Changing a nanobody against a PqqD family protein

The surface this nanobody covered, on a PqqD family protein from the Bacteroidota/Chlorobiota group, was mostly helical. Helices from near both ends of the target chain offered a mix of hydrophobic and charged side chains, and a few strand and loop residues completed the site.

Target sequence: MDFLRRRKILKDKNYLDLTPVRKVEYEQEGNLVTLLIPKFTSAFAVKFIVPRMKSRYIKLKLDELGSASWLEIDDNTNVRELCNRLRNKLGDKIEPVEERLTRFLTRLYMEKIISFKEIEGEKL

Starting nanobody: ELQLVESGGGLVQAGGSLTVSCAASGSISDALLMGWSRQAPGKERELVAEITQLGRTSYADTVKGRFTISRDNAKNTLYLQMNSLKPEDTAMYYCAALTYSPRDRNLVDYWGQGTQVTVSG

Here is the predicted structure of the unmutated complex.
Amino acid sequence: MDFLRRRKILKDKNYLDLTPVRKVEYEQEGNLVTLLIPKFTSAFAVKFIVPRMKSRYIKLKLDELGSASWLEIDDNTNVRELCNRLRNKLGDKIEPVEERLTRFLTRLYMEKIISFKEIEGEKL
Amino acid sequence: ELQLVESGGGLVQAGGSLTVSCAASGSISDALLMGWSRQAPGKERELVAEITQLGRTSYADTVKGRFTISRDNAKNTLYLQMNSLKPEDTAMYYCAALTYSPRDRNLVDYWGQGTQVTVSG
């Protein structure tokens, strides 16, 4: 397990050129999103522990800006274009959008809630 | 900027238990990841355990079931509980935190100076 490897992979990338891909399910109530984050991801835990649990998920409620950002991800659009779309929809509320969105997506990546299409096949 | 200081290392007999701690000079709430690495003499540094901002953990295979990582954001402290210690766990244990700089759009890592754990027997 390998935050040093994740850091190494991301260190030299321009985040604006990466394409986020959603990796968790979510619920939506109005314009607000709640992420359904699996408590365990190992093959052993999924096979032997998760079926015995009352709840499989950590629920993470996103605020309005996080919810809008999550909903804009379509698994085919890079961060640069996502920033343009969010700026057009939210105006000053999301500015500085590039800093806010890259921070948000980096957190989600480290939590394995998203991946980036351009680096999904890279071995650690 | 964040400073990390490890403590709690020492000499322990095989089969024993030890907790090492990592005190941070500031808030760890925004750290994307925190973790423990170790380095034995003549060996490469290896990742032992990590914990995400949401509290999700991962462990090296060599320590699974024996070691537990935890973080206390209110105390700005990271812990590693080590049980069933073996001589091969002997190493310098380093605390690390990984943060994101939005201004630089880059990851920034912080490391402690380490605390020695020696397992005899």

All structures here, and every gain, loss or tie, were computed rather than measured. Each mutant was built on the best design so far, called the baseline, and compared with it. Residues are numbered sequentially along each chain, not by an antibody scheme.

The first mutant combined L54Q and S58T in the binder's CDR2 loop. Leu54 had rested against target Leu60 and Glu111, with a backbone hydrogen bond to the latter, while Ser58 only grazed target Met1. Predicted affinity fell. The mutant could not be placed reliably on the target; a polar glutamine may have suited Leu60 poorly, but neither change was tested alone.

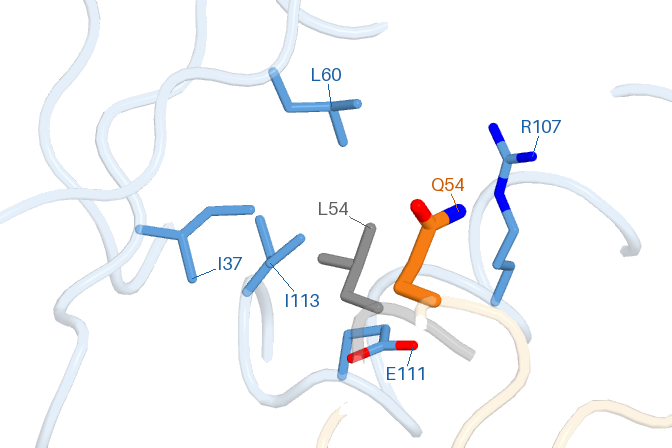
L54Q near target Leu60 and Glu111, with the old side chain gray, the new one orange and target residues blue. Throughout, dashed lines are the polar contacts of just the one model drawn; a bond that most other predictions lack is treated as absent in the text.

L33V shortened a CDR1 leucine that touched target Phe3. The modelled interface improved greatly, and this mutant became the baseline. Val33 kept Phe3 and added target Met110, while binder Leu32 reached target Thr106 and binder Arg56 gained a salt bridge to target Glu111. The smaller side chain probably let the surrounding loops settle more snugly.

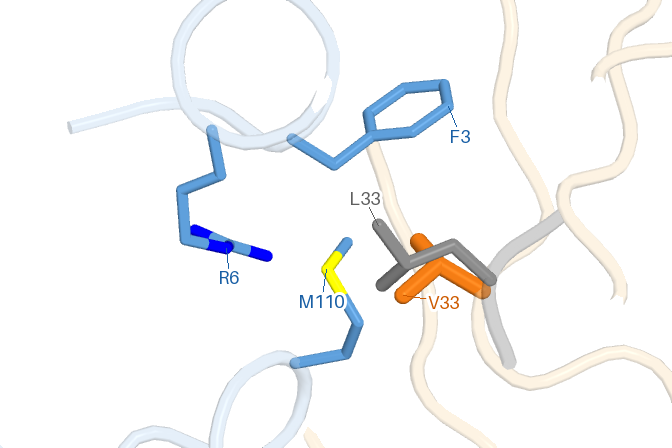
L33V beside target Phe3, Arg6 and Met110.

E50I and P102E came together. Binder Glu50 had formed a salt bridge with target Arg6, touched Phe3 and hydrogen-bonded to its backbone, while Pro102 in CDR3 brushed target Glu99 and Arg103. This was a far poorer predicted binder, with no dependable binding position. Losing the charge pair is a plausible cause, as is putting a new acid near Glu99.

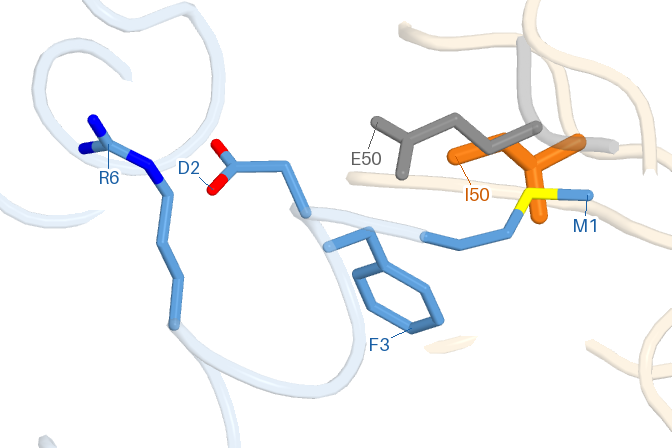
E50I among target Met1, Asp2, Phe3 and Arg6.

D109E lengthened the CDR3 acid that paired with target Arg7. Predicted affinity held steady, so the baseline stayed. Glu109 made the same salt bridge, suggesting that either length could deliver the charge.

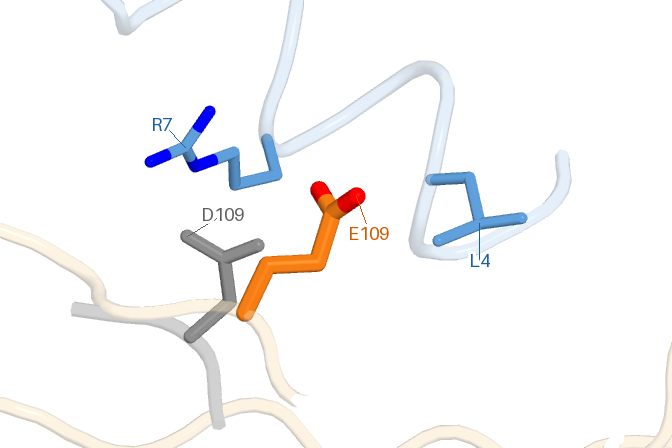
D109E next to target Leu4 and Arg7.

The next mutant carried R56F and L98T. Binder Arg56 had lain against target Ile37 and Ile58, hydrogen-bonded to the backbones of Pro38 and Glu111, and paired with Glu111's charge. Binder Leu98 had touched target Phe3 and Arg7. The modelled interface was about as good as before, and neither change was kept. Phe56 met target Phe3, Ile37, Lys39 and Ile58, and Thr98 hydrogen-bonded to Arg7, so the new interactions may have offset those lost.

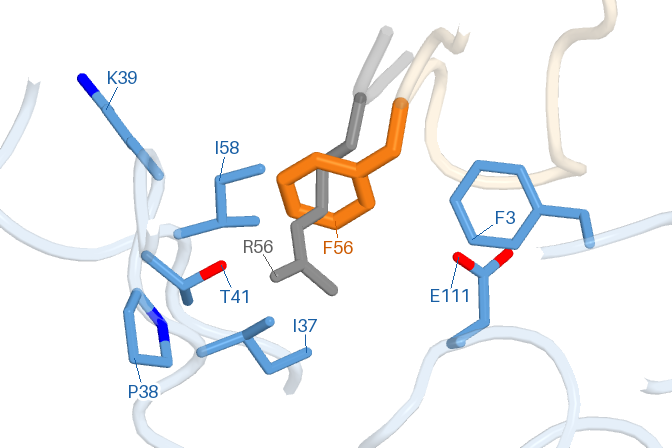
R56F with target Phe3, Ile37, Lys39, Ile58 and Glu111.

R56Q and Y100Q replaced that same arginine and a CDR3 tyrosine that spanned target Glu99, Thr102, Arg103 and Thr106. The result was expected to be a weaker binder. Gln56 still bonded to the target's Pro38 backbone and touched Thr41, but left both isoleucines and Glu111. Gln100 contacted only target Arg103. Both glutamines seemingly gave up useful packing, though their shares of the loss are unknown.

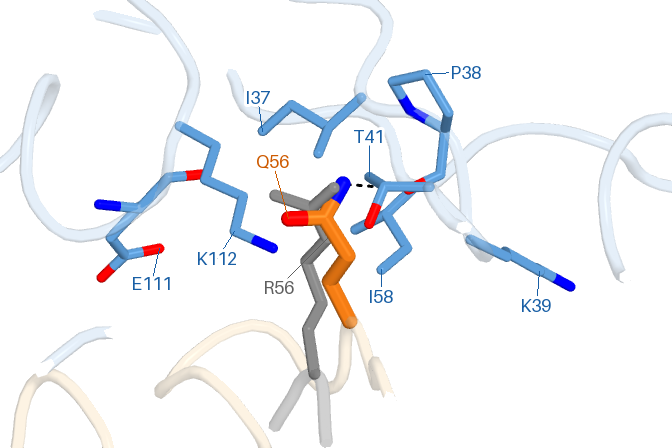
R56Q near target Ile37, Pro38, Thr41, Ile58 and Glu111.

D109E returned alongside D30N. Binder Asp109 paired with target Arg7, whereas Asp30 in CDR1 had no lasting partner on the target. Predicted affinity was essentially unchanged, and the pair was set aside. Glu109 kept the salt bridge and also leaned on Arg7, while Asn30 stayed out of steady contact, which likely explains the tie.

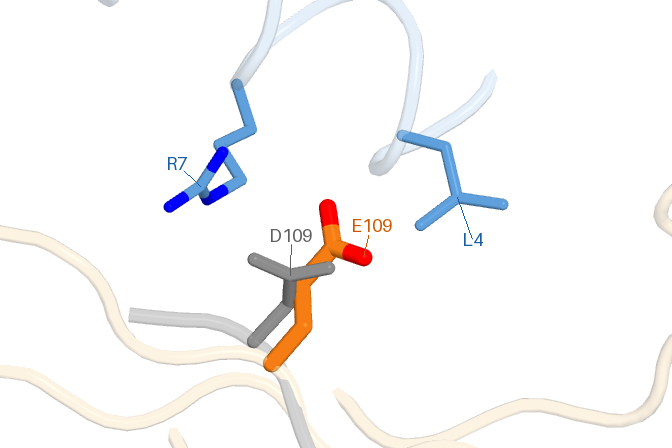
D109E with target Leu4 and Arg7.

L98V trimmed the binder leucine lying against target Phe3 and Arg7. It gave an equally good predicted binder and was not adopted. Val98 held Phe3 and exchanged Arg7 for target Met110, apparently an even trade.

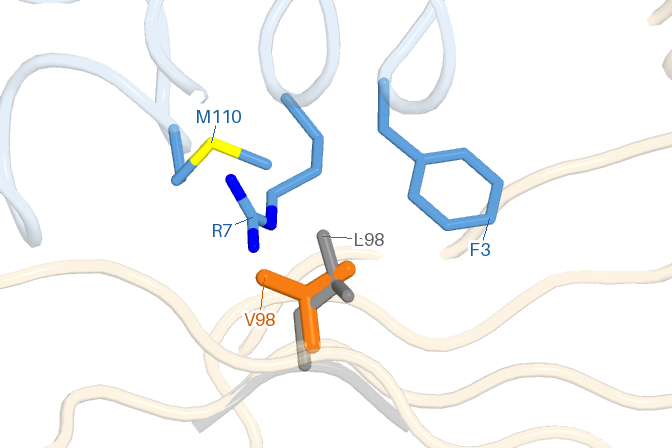
L98V among target Phe3, Arg7 and Met110.

T52I and L54F altered two CDR2 residues that both touched and hydrogen-bonded to target Glu111, Leu54 through its backbone. The modelled interface deteriorated sharply, and no trustworthy placement emerged. Isoleucine lacks threonine's hydroxyl and phenylalanine may have crowded the site, so either could have disturbed the hold on Glu111.

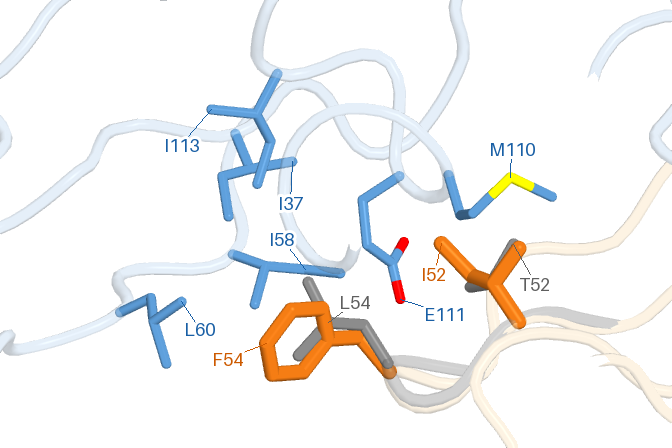
T52I and L54F laid onto the baseline's pose, near target Leu60, Met110 and Glu111.

Y100L and R105L put two leucines into CDR3. Tyr100 had covered the target helix from Glu99 to Thr106, and Arg105 had formed a salt bridge with target Glu98. Predicted affinity fell steeply. The nanobody shifted, with Leu100 touching target Tyr15, and Leu105 meeting target Leu16 and Thr102 and bonding backbone to backbone with Tyr15. These contacts presumably could not replace the broad ring and the charge pair together.

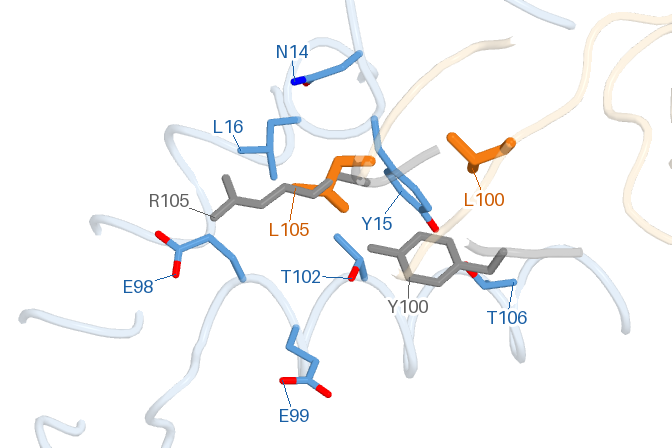
Y100L and R105L with target Tyr15, Leu16, Glu98 and Thr102.

N106G removed a CDR3 side chain that hydrogen-bonded to the backbone of target Leu10. The mutant was expected to bind about as well as the baseline, which stayed in place. Gly106 made no persistent contact, so that bond was probably dispensable.

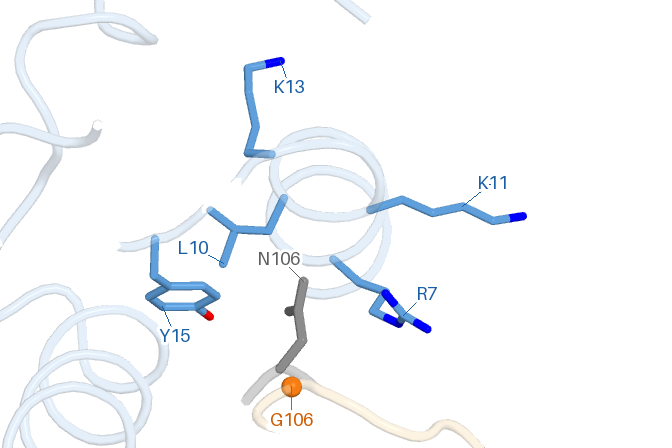
N106G near target Leu10, Lys11 and Tyr15.

N106V put a small branched side chain in place of the same asparagine, the partner of target Leu10. Predicted affinity rose, and Val106 joined Val33 in the baseline. The valine had no steady target contact, but binder Gln53, Leu98 and Tyr100 gained contacts with target Arg107, Met110 and Tyr15, respectively. Since glycine had brought no benefit, valine may have helped indirectly by restricting the loop's shape.

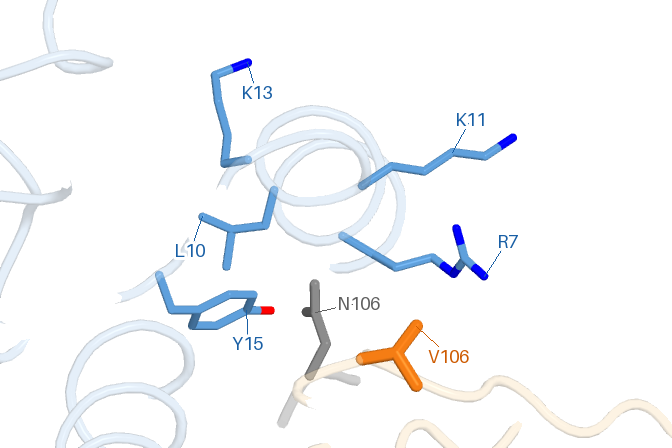
N106V near target Leu10, Lys11 and Tyr15.

L98V and D109E were then combined. In this baseline, binder Leu98 touched target Phe3, Arg7 and Met110, and binder Asp109 lay against Arg7 in a salt bridge. The pair made a better predicted binder, and both were carried forward. Val98 retained all three partners, while Glu109 kept Arg7 and reached target Leu4. Each change had been neutral alone before Val106 arrived, so the gain may have depended on their pairing, on Val106, or on both.

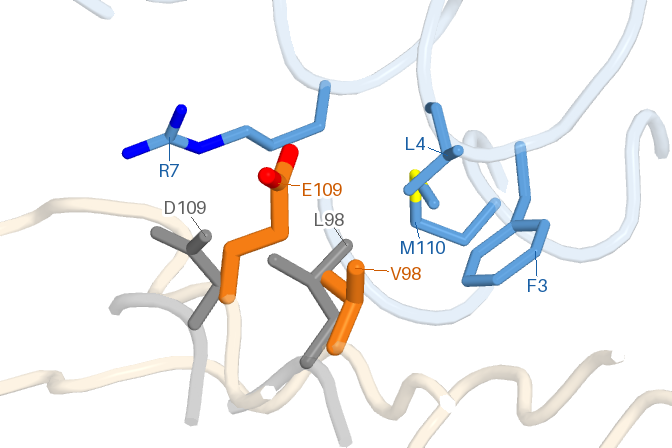
L98V and D109E beside target Phe3, Leu4, Arg7 and Met110.

E109W exchanged that binder glutamate, which touched target Leu4 and paired with Arg7, for a large aromatic residue. The modelled interface deteriorated badly. Trp109 lay against target Phe3 and Arg7, but the salt bridge was gone. Binder Val98 also lost target Arg7 and Met110, and binder Leu107 lost its backbone hydrogen bond to Arg7. Missing charge and added bulk probably both mattered.

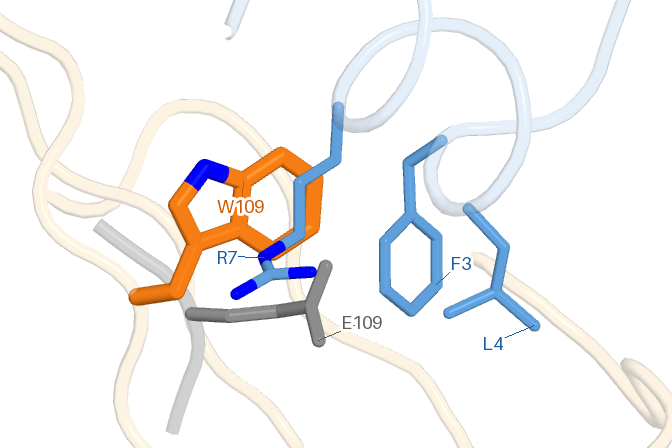
E109W with target Phe3, Leu4 and Arg7.

Q53L changed a CDR2 residue that hydrogen-bonded to target Glu111 through its own backbone. Predicted affinity stayed level, and the glutamine was retained. Leu53 made the same bond, as might be expected of a contact that needs no side chain.

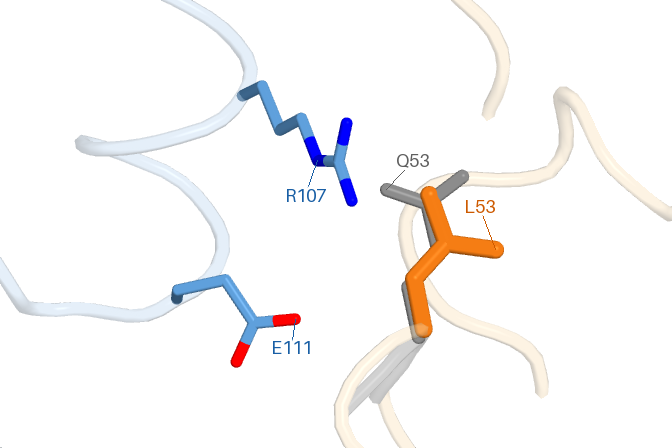
Q53L near target Arg107 and Glu111.

P102R replaced the CDR3 proline, which by now rested on target Glu99 and Arg103. This mutant was a poorer predicted binder. Arg102 gained a salt bridge to Glu99 but brought its positive charge close to Arg103, and binder Gln53 and Leu54 lost their backbone bonds to target Glu111. Repulsion, or the loss of proline's rigidity, may have outweighed the new pairing.

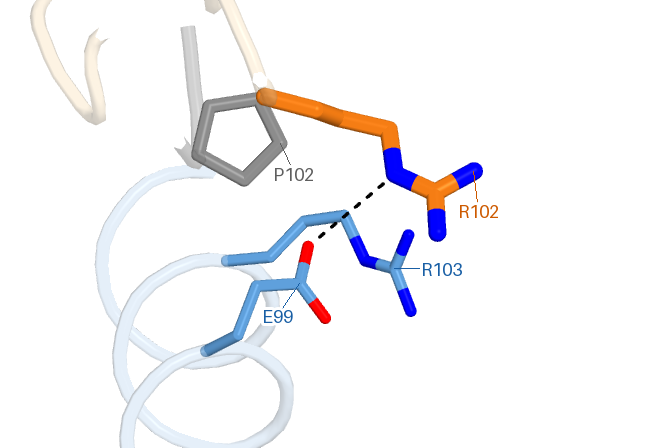
P102R beside target Glu99 and Arg103.

The best design overall carried L33V, L98V, N106V and D109E. It was expected to be a far stronger binder than the starting nanobody, and its interface was modelled with confidence.

Final nanobody: ELQLVESGGGLVQAGGSLTVSCAASGSISDALVMGWSRQAPGKERELVAEITQLGRTSYADTVKGRFTISRDNAKNTLYLQMNSLKPEDTAMYYCAAVTYSPRDRVLVEYWGQGTQVTVSG

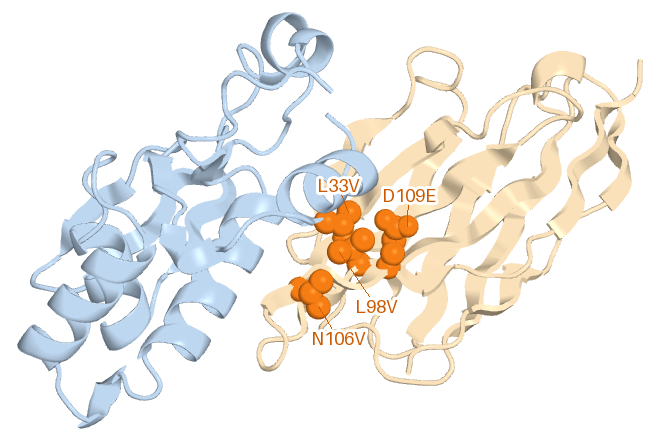
The final complex, with the target pale blue, the binder pale orange and side chains that differ from the start as orange spheres.

For this target, the predictions favored compact hydrophobic side chains against its Phe3 and Met110, most clearly valine at binder position 33, with valine also fitting at 98. They favored complementary charges around that patch, with binder Glu50 facing target Arg6, an acid at 109 facing target Arg7, and binder Arg105 facing target Glu98. The best design also held target Glu111 through binder Thr52, Arg56 and the CDR2 backbone, and laid binder Tyr100 along a target helix. The evidence for positions 50, 52, 54, 56, 100 and 105 came only from paired changes, so their individual importance is less certain. Valine was preferred at binder position 106 despite making no steady contact.

The predictions argued against tryptophan at binder position 109, arginine at 102 beside the target's Arg103, and combinations that stripped away salt bridges, Tyr100's ring or the Thr52 and Leu54 side chains beside target Glu111.